# Mutating a nanobody against polyhydroxyalkanoic acid synthase

The target is polyhydroxyalkanoic acid synthase from Pseudomonadota.

Target sequence: MSNFVIHREHGISKAQAFEITEDWIVSAEKDYKMHCDVVRSDEQIRVNFSRAGVTGTLTVDDKVFDMQAKLGFLFKSFLPLIEKTVNQNLDNALQAVKDR

Starting nanobody, numbered sequentially: QVQLQESGGGLVQAGGSLRLSCKASGISVDDLFVTWYRQAPGKERELVALIIIFGVTYTVDSVKGRFTISRDNVQNTVYLEMNNLKPEDTAVYYCNALDYVDQRDYWGQGTQVTVSS

Modelled complex:
Amino acid sequence: MSNFVIHREHGISKAQAFEITEDWIVSAEKDYKMHCDVVRSDEQIRVNFSRAGVTGTLTVDDKVFDMQAKLGFLFKSFLPLIEKTVNQNLDNALQAVKDR
Amino acid sequence: QVQLQESGGGLVQAGGSLRLSCKASGISVDDLFVTWYRQAPGKERELVALIIIFGVTYTVDSVKGRFTISRDNVQNTVYLEMNNLKPEDTAVYYCNALDYVDQRDYWGQGTQVTVSS
Repeated sequence: MSNFVIHREHGISKAQAFEITEDWIVSAEKDYKMHCDVVRSDEQIRVNFSRAGVTGTLTVDDKVFDMQAKLGFLFKSFLPLIEKTVNQNLDNALQAVKDR
Repeated sequence: QVQLQESGGGLVQAGGSLRLSCKASGISVDDLFVTWYRQAPGKERELVALIIIFGVTYTVDSVKGRFTISRDNVQNTVYLEMNNLKPEDTAVYYCNALDYVDQRDYWGQGTQVTVSS
């Protein structure tokens, strides 16, 4: 299995970060066959997500988005590009919230 | 048995548009990491665009804003929409798919795109 990590300080409110996270959970389950086990508290949202061939954890609190994910070993050469792509999509989501 | 079939190539005038298709059989496109590559005569094969889980997409800078990759689960097909085509886009275009479950990759046979000035 090939691993990648996203660790991003978001610079927005906790409520906004949770909103982004909840929207992602809906999309992941609805559109991408993900099973998400979600633990919600006042301080953080923790998501264990899985589907055939993909597993990972997303933790979001008042300061950071922290994701760890595992993919099959054949994805190893693509990990830098996947990481870049996920970070760019997160940048866009954060900017959209800041512009409101 | 998993197969990929490209289509939609052809001859087009500069500034024109084409939509390439990569139709999968034997597996759902939901289970595939799909990448479009192209190879011009005398050049190395290069990545053009990809689509991964969650529908997250990437296109290289040389085609950013002109090409769009998308997935249609009903047709079991990944598309590459190419707009404002330029002569330098002339190449054979290939789709590659990595299967998240079986950890195997598959290639199509390629489809020729020719952009005349």

All structures and outcomes here are a model's predictions, untested by experiment.

## 1. T35S

Binder T35, in CDR1, grazes target F78. Is T35S predicted to be deleterious to binding?

Prediction: No, it is neutral, and is not kept. Serine also just brushes F78, suggesting that threonine's methyl group adds little.

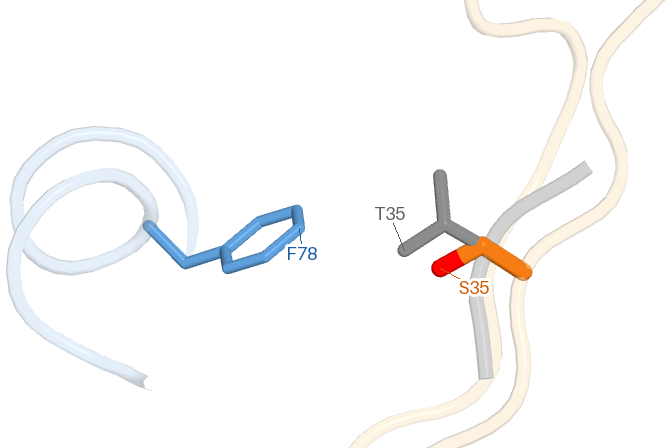
T35S beside target F78, with the old side chain gray, the new one orange and target residues blue. In every panel, a dashed line is a polar contact in that particular model; the text goes by what most predictions agree on, which may be fewer bonds.

## 2. I53F

Binder I53, in CDR2, rests on target V54. Which is expected to bind more tightly, the I53F variant or the running best?

Prediction: The variant, which becomes the running best. Phenylalanine keeps V54 and adds target M34 and L71, probably filling hydrophobic space that isoleucine cannot reach.

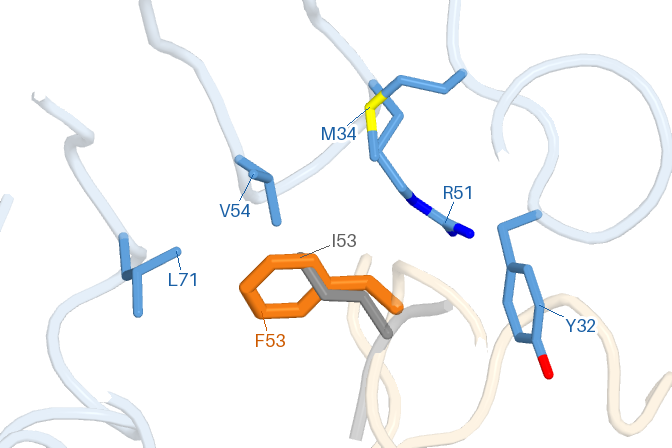
I53F among target Y32, M34, R51, V54 and L71.

## 3. G55D

Binder G55, in CDR2, lightly touches target Y32. How does G55D rate for modelled binding?

Prediction: Very harmful, most likely, and it is dropped. No reliable pose emerges. As it sits here, the loop may need glycine's small size or backbone freedom.

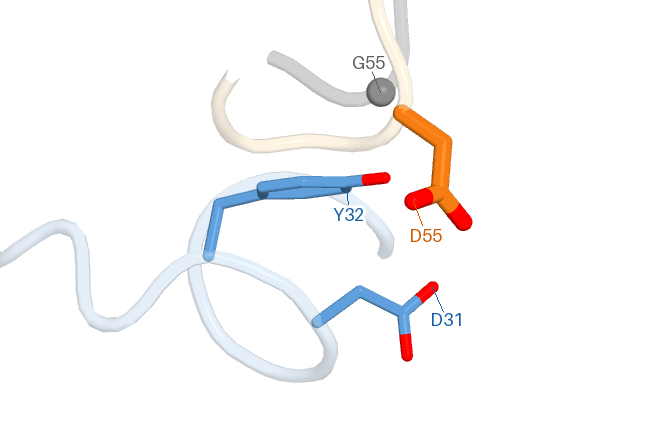
G55D laid onto the earlier design's pose, near target D31 and Y32.

## 4. F33L

Binder F33, in CDR1, lies against target F75 and F78. Should I expect F33L to leave binding intact, or change it?

Prediction: Change it, for the worse, so F33 stays. Leucine holds F75 but loses F78, apparently too small to span both rings in this pose.

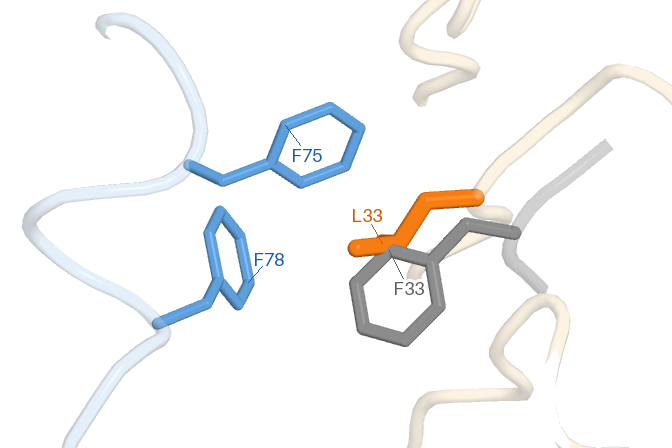
F33L beside target F75 and F78.

## 5. G55D and L98R

Binder G55 skims target Y32, while L98, in CDR3, contacts target L74 and F75. Which way do G55D and L98R shift predicted affinity?

Prediction: Sharply downward, and neither is kept. The pose shifts: R98 retains only L74, D55 scarcely meets Y32, and binder F53 loses target M34. Two new charges may disturb hydrophobic packing, though G55D alone is already very damaging.

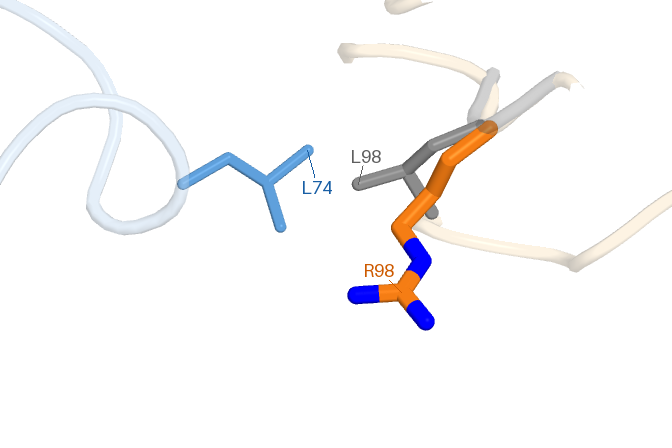
L98R near target L74, with the old binder laid onto the new pose.

## 6. F33V, L50K and Y100I

Binder F33 touches target F75 and F78, L50 (CDR2) touches target L81, and Y100 (CDR3) touches target R51, V54 and F75. Are F33V, L50K and Y100I together predicted to be deleterious?

Prediction: Yes, severely, and all are discarded. The model cannot place the binder with confidence. Removing two rings and putting a charge against leucine plausibly erodes packing, but the blame cannot be apportioned.

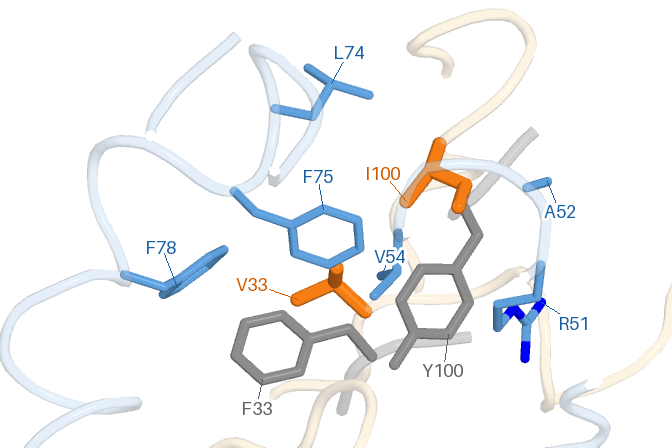
Y100I and F33V with target R51, A52, V54, L74, F75 and F78.

## 7. G55Y

Binder G55 makes only marginal contact with target Y32. Which is expected to bind more tightly, the G55Y variant or the running best?

Prediction: The running best, by far. The variant finds no dependable pose. Since tyrosine and aspartate both fail in this setting, crowding or backbone strain seems likelier than charge alone.

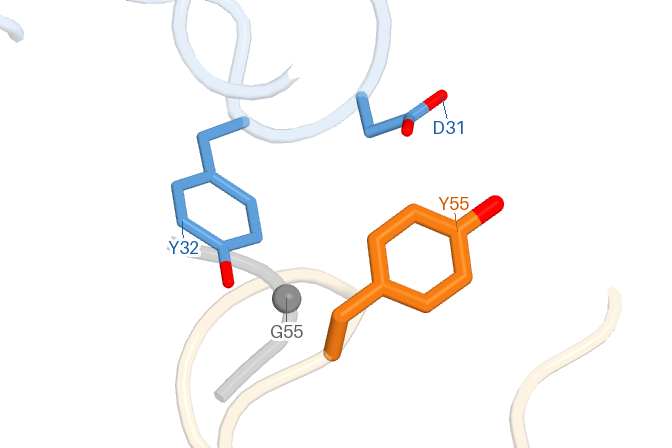
G55Y near target D31 and Y32.

## 8. I52L and Q103L

Binder I52, in CDR2, sits against target I82, and Q103, in CDR3, against target L74. How do I52L and Q103L rate for modelled binding?

Prediction: Very harmful, most likely, and the pair is dropped. Without a trustworthy pose, contacts cannot explain the loss or assign it to either mutation.

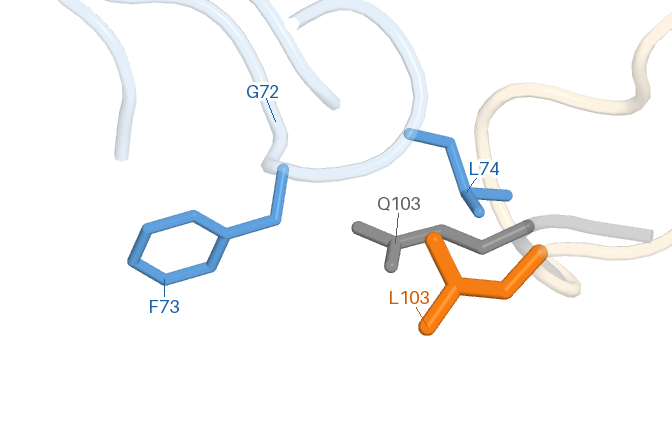
Q103L laid onto the earlier design's pose, near target G72, F73 and L74.

## 9. D30L, I52L and G55D

Binder D30, in CDR1, forms a salt bridge with target K33 and a backbone hydrogen bond to target R51. Binder I52 meets target I82, and G55 grazes target Y32. Should I expect D30L, I52L and G55D to leave binding intact, or change it?

Prediction: Change it, for the better, and all three carry forward. In a shifted pose, L30 trades the salt bridge for packing against Y32 and K33, keeping the backbone bond. L52 adds target F78, and D55 hydrogen-bonds to Y32. The shift may make room for the previously harmful aspartate, but the credit belongs to the combination.

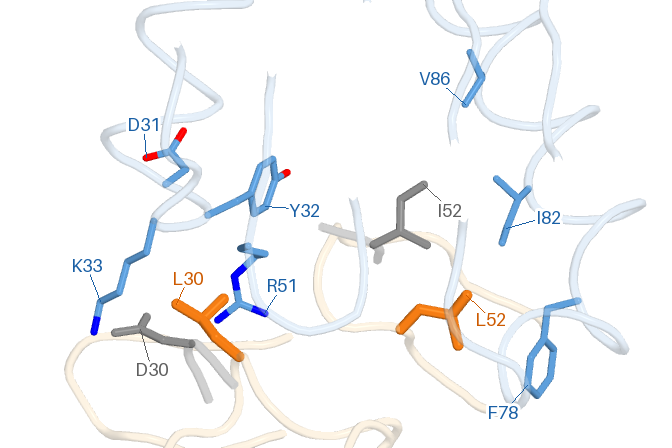
D30L and I52L with target residues including Y32, K33, R51, F78 and I82.

## 10. F33L and L98R

Binder F33 now contacts target L74, F75 and F78, while L98 contacts only L74. Which way do F33L and L98R shift predicted affinity?

Prediction: Upward, giving a new running best. L33 keeps F78, R98 keeps L74, and binder L52 gains F75. Binder D31 also regains a salt bridge with target K33. Both mutations appear in earlier losing variants, so the shifted pose probably changes what fits.

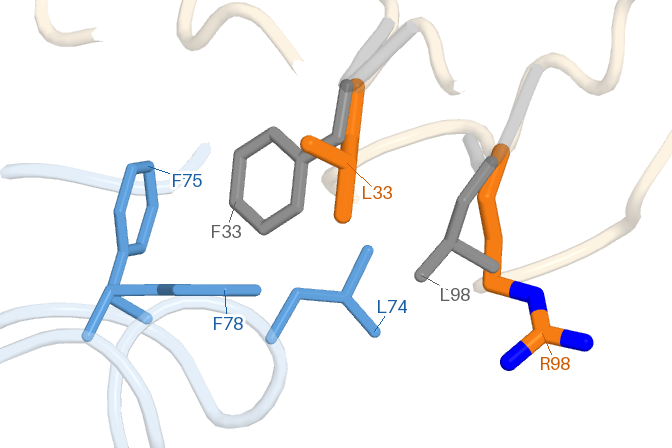
F33L and L98R beside target L74, F75 and F78.

## 11. F54L and R98Y

Binder F54, in CDR2, presses on target F75 and I82, and R98 on target L74. Are F54L and R98Y predicted to be deleterious?

Prediction: Yes, strongly, and neither is kept. L54 meets target Y32 instead. Y98 retains L74, but binder V101 and Q103 lose their packing. Either loop's lost contacts could be responsible.

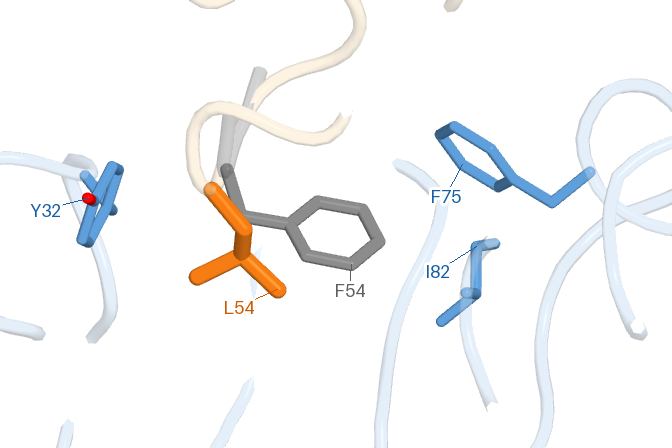
F54L with target Y32, F75 and I82.

## 12. S28D

Binder S28, in CDR1, just reaches target K33. Which is expected to bind more tightly, the S28D variant or the running best?

Prediction: Neither; they look equivalent, so S28 stays. D28 forms a salt bridge with K33, perhaps redundant because binder D31 already pairs with that lysine.

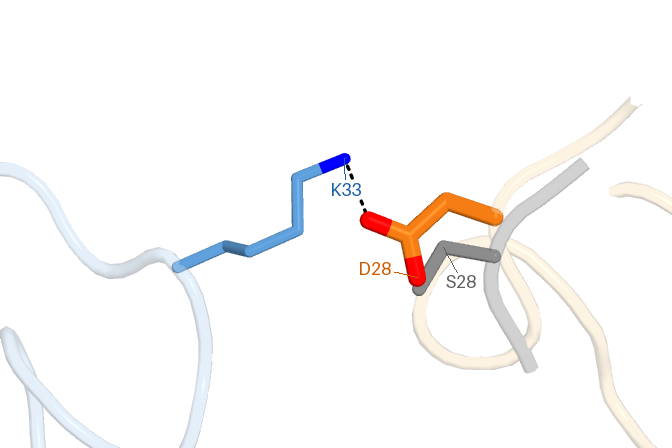
S28D beside target K33.

## 13. L30I and V101A

Binder L30 lies against target Y32 and K33, and V101, in CDR3, against target A52. How do L30I and V101A rate for modelled binding?

Prediction: Neutral, most likely, so the running best stands. Isoleucine preserves leucine's contacts, while alanine hardly reaches A52, suggesting that this contact matters little.

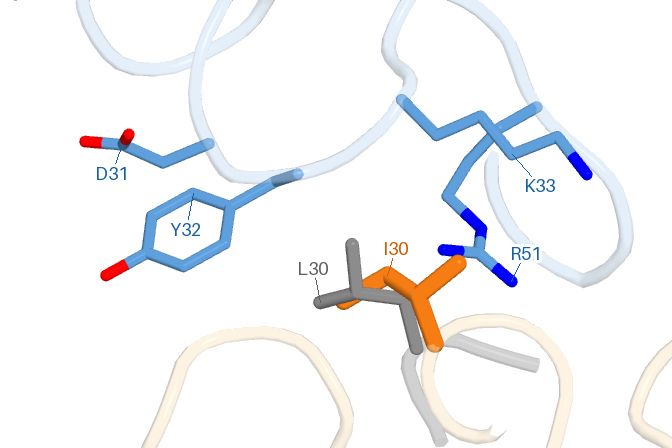
L30I among target D31, Y32, K33 and R51.

## 14. L30K

Binder L30 touches target Y32 and K33, with a backbone hydrogen bond to target R51. Should I expect L30K to leave binding intact, or change it?

Prediction: Change it, much for the worse, so L30 stays. The lysine hydrogen-bonds to the backbone of target K30 but leaves Y32, and binder F53 loses Y32 and R51. Lost packing and positive charge near K33 and R51 probably outweigh the new bond.

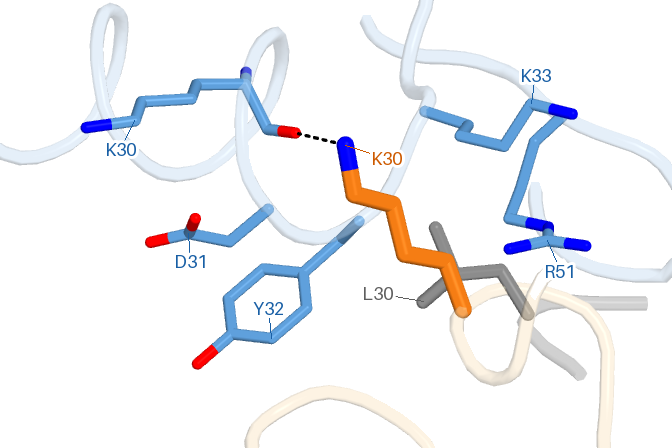
Binder L30K among target K30, D31, Y32, K33 and R51.

## 15. L52G and R98E

Binder L52 nestles among target F75, F78 and I82, while R98 touches target L74. Which way do L52G and R98E shift predicted affinity?

Prediction: Steeply downward, and both are rejected. No convincing complex forms. Glycine probably leaves a hydrophobic cavity, though the charge reversal may also contribute.

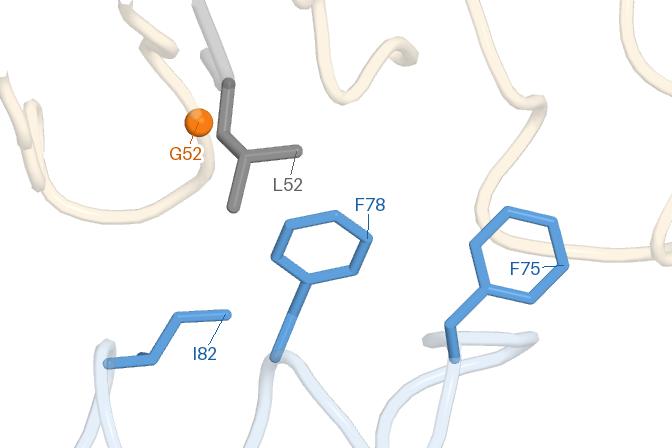
L52G with target F75, F78 and I82.

## 16. L30N and F53E

Binder L30 contacts target Y32 and K33, and F53 contacts target Y32, R51, V54 and F75. Are L30N and F53E predicted to be deleterious?

Prediction: Yes, severely, and the running best is unchanged. The binder's placement becomes uncertain, possibly because polar side chains are costly to bury where hydrophobic ones fit.

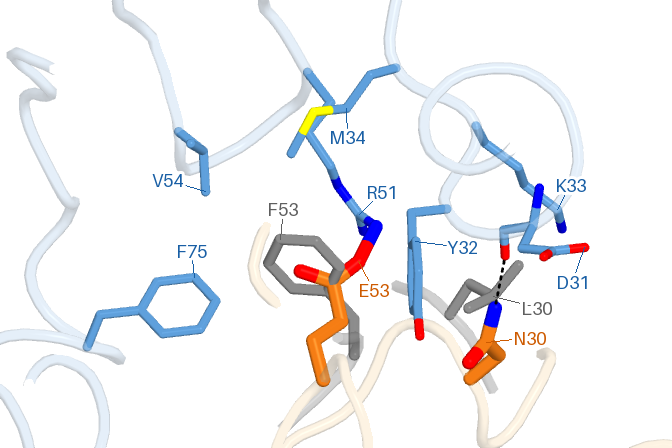
F53E and L30N with target residues including Y32, K33, R51, V54 and F75.

## What does this target want from a binder?

The overall best is variant 10, carrying D30L, F33L, I52L, I53F, G55D and L98R. It is predicted to bind far better than the start, with a confidently modelled interface.

Final sequence: QVQLQESGGGLVQAGGSLRLSCKASGISVLDLLVTWYRQAPGKERELVALILFFDVTYTVDSVKGRFTISRDNVQNTVYLEMNNLKPEDTAVYYCNARDYVDQRDYWGQGTQVTVSS

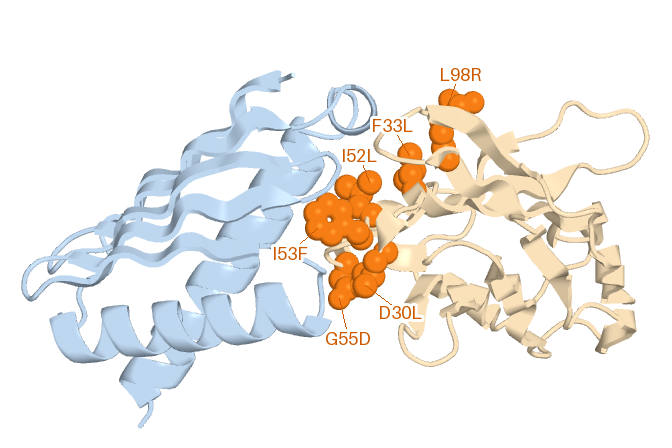
The final complex, with the target pale blue, the binder pale orange and side chains that differ from the start as orange spheres.

The predictions favor a largely hydrophobic CDR2. Binder L50, L52, F54 and V56 cover target loop residues F75 and F78 and helical L81, I82 and T85, while an aromatic ring at binder position 53 spans target Y32, R51, V54 and F75. Leucine or isoleucine suits binder position 30, beside binder D31 and its salt bridges to target K33 and R51. In CDR3, binder R98, Y100 and Q103 gather around target L74.

The predictions argue against lysine at binder position 30 and, less directly because the mutations come in groups, against shrinking or charging the hydrophobic residues at 52 to 54. An extra salt bridge to target K33 brings no expected gain. Binder D55, L33 and R98 are favored only in combination and after the pose shift of variant 9, so each is best judged together with its neighbors.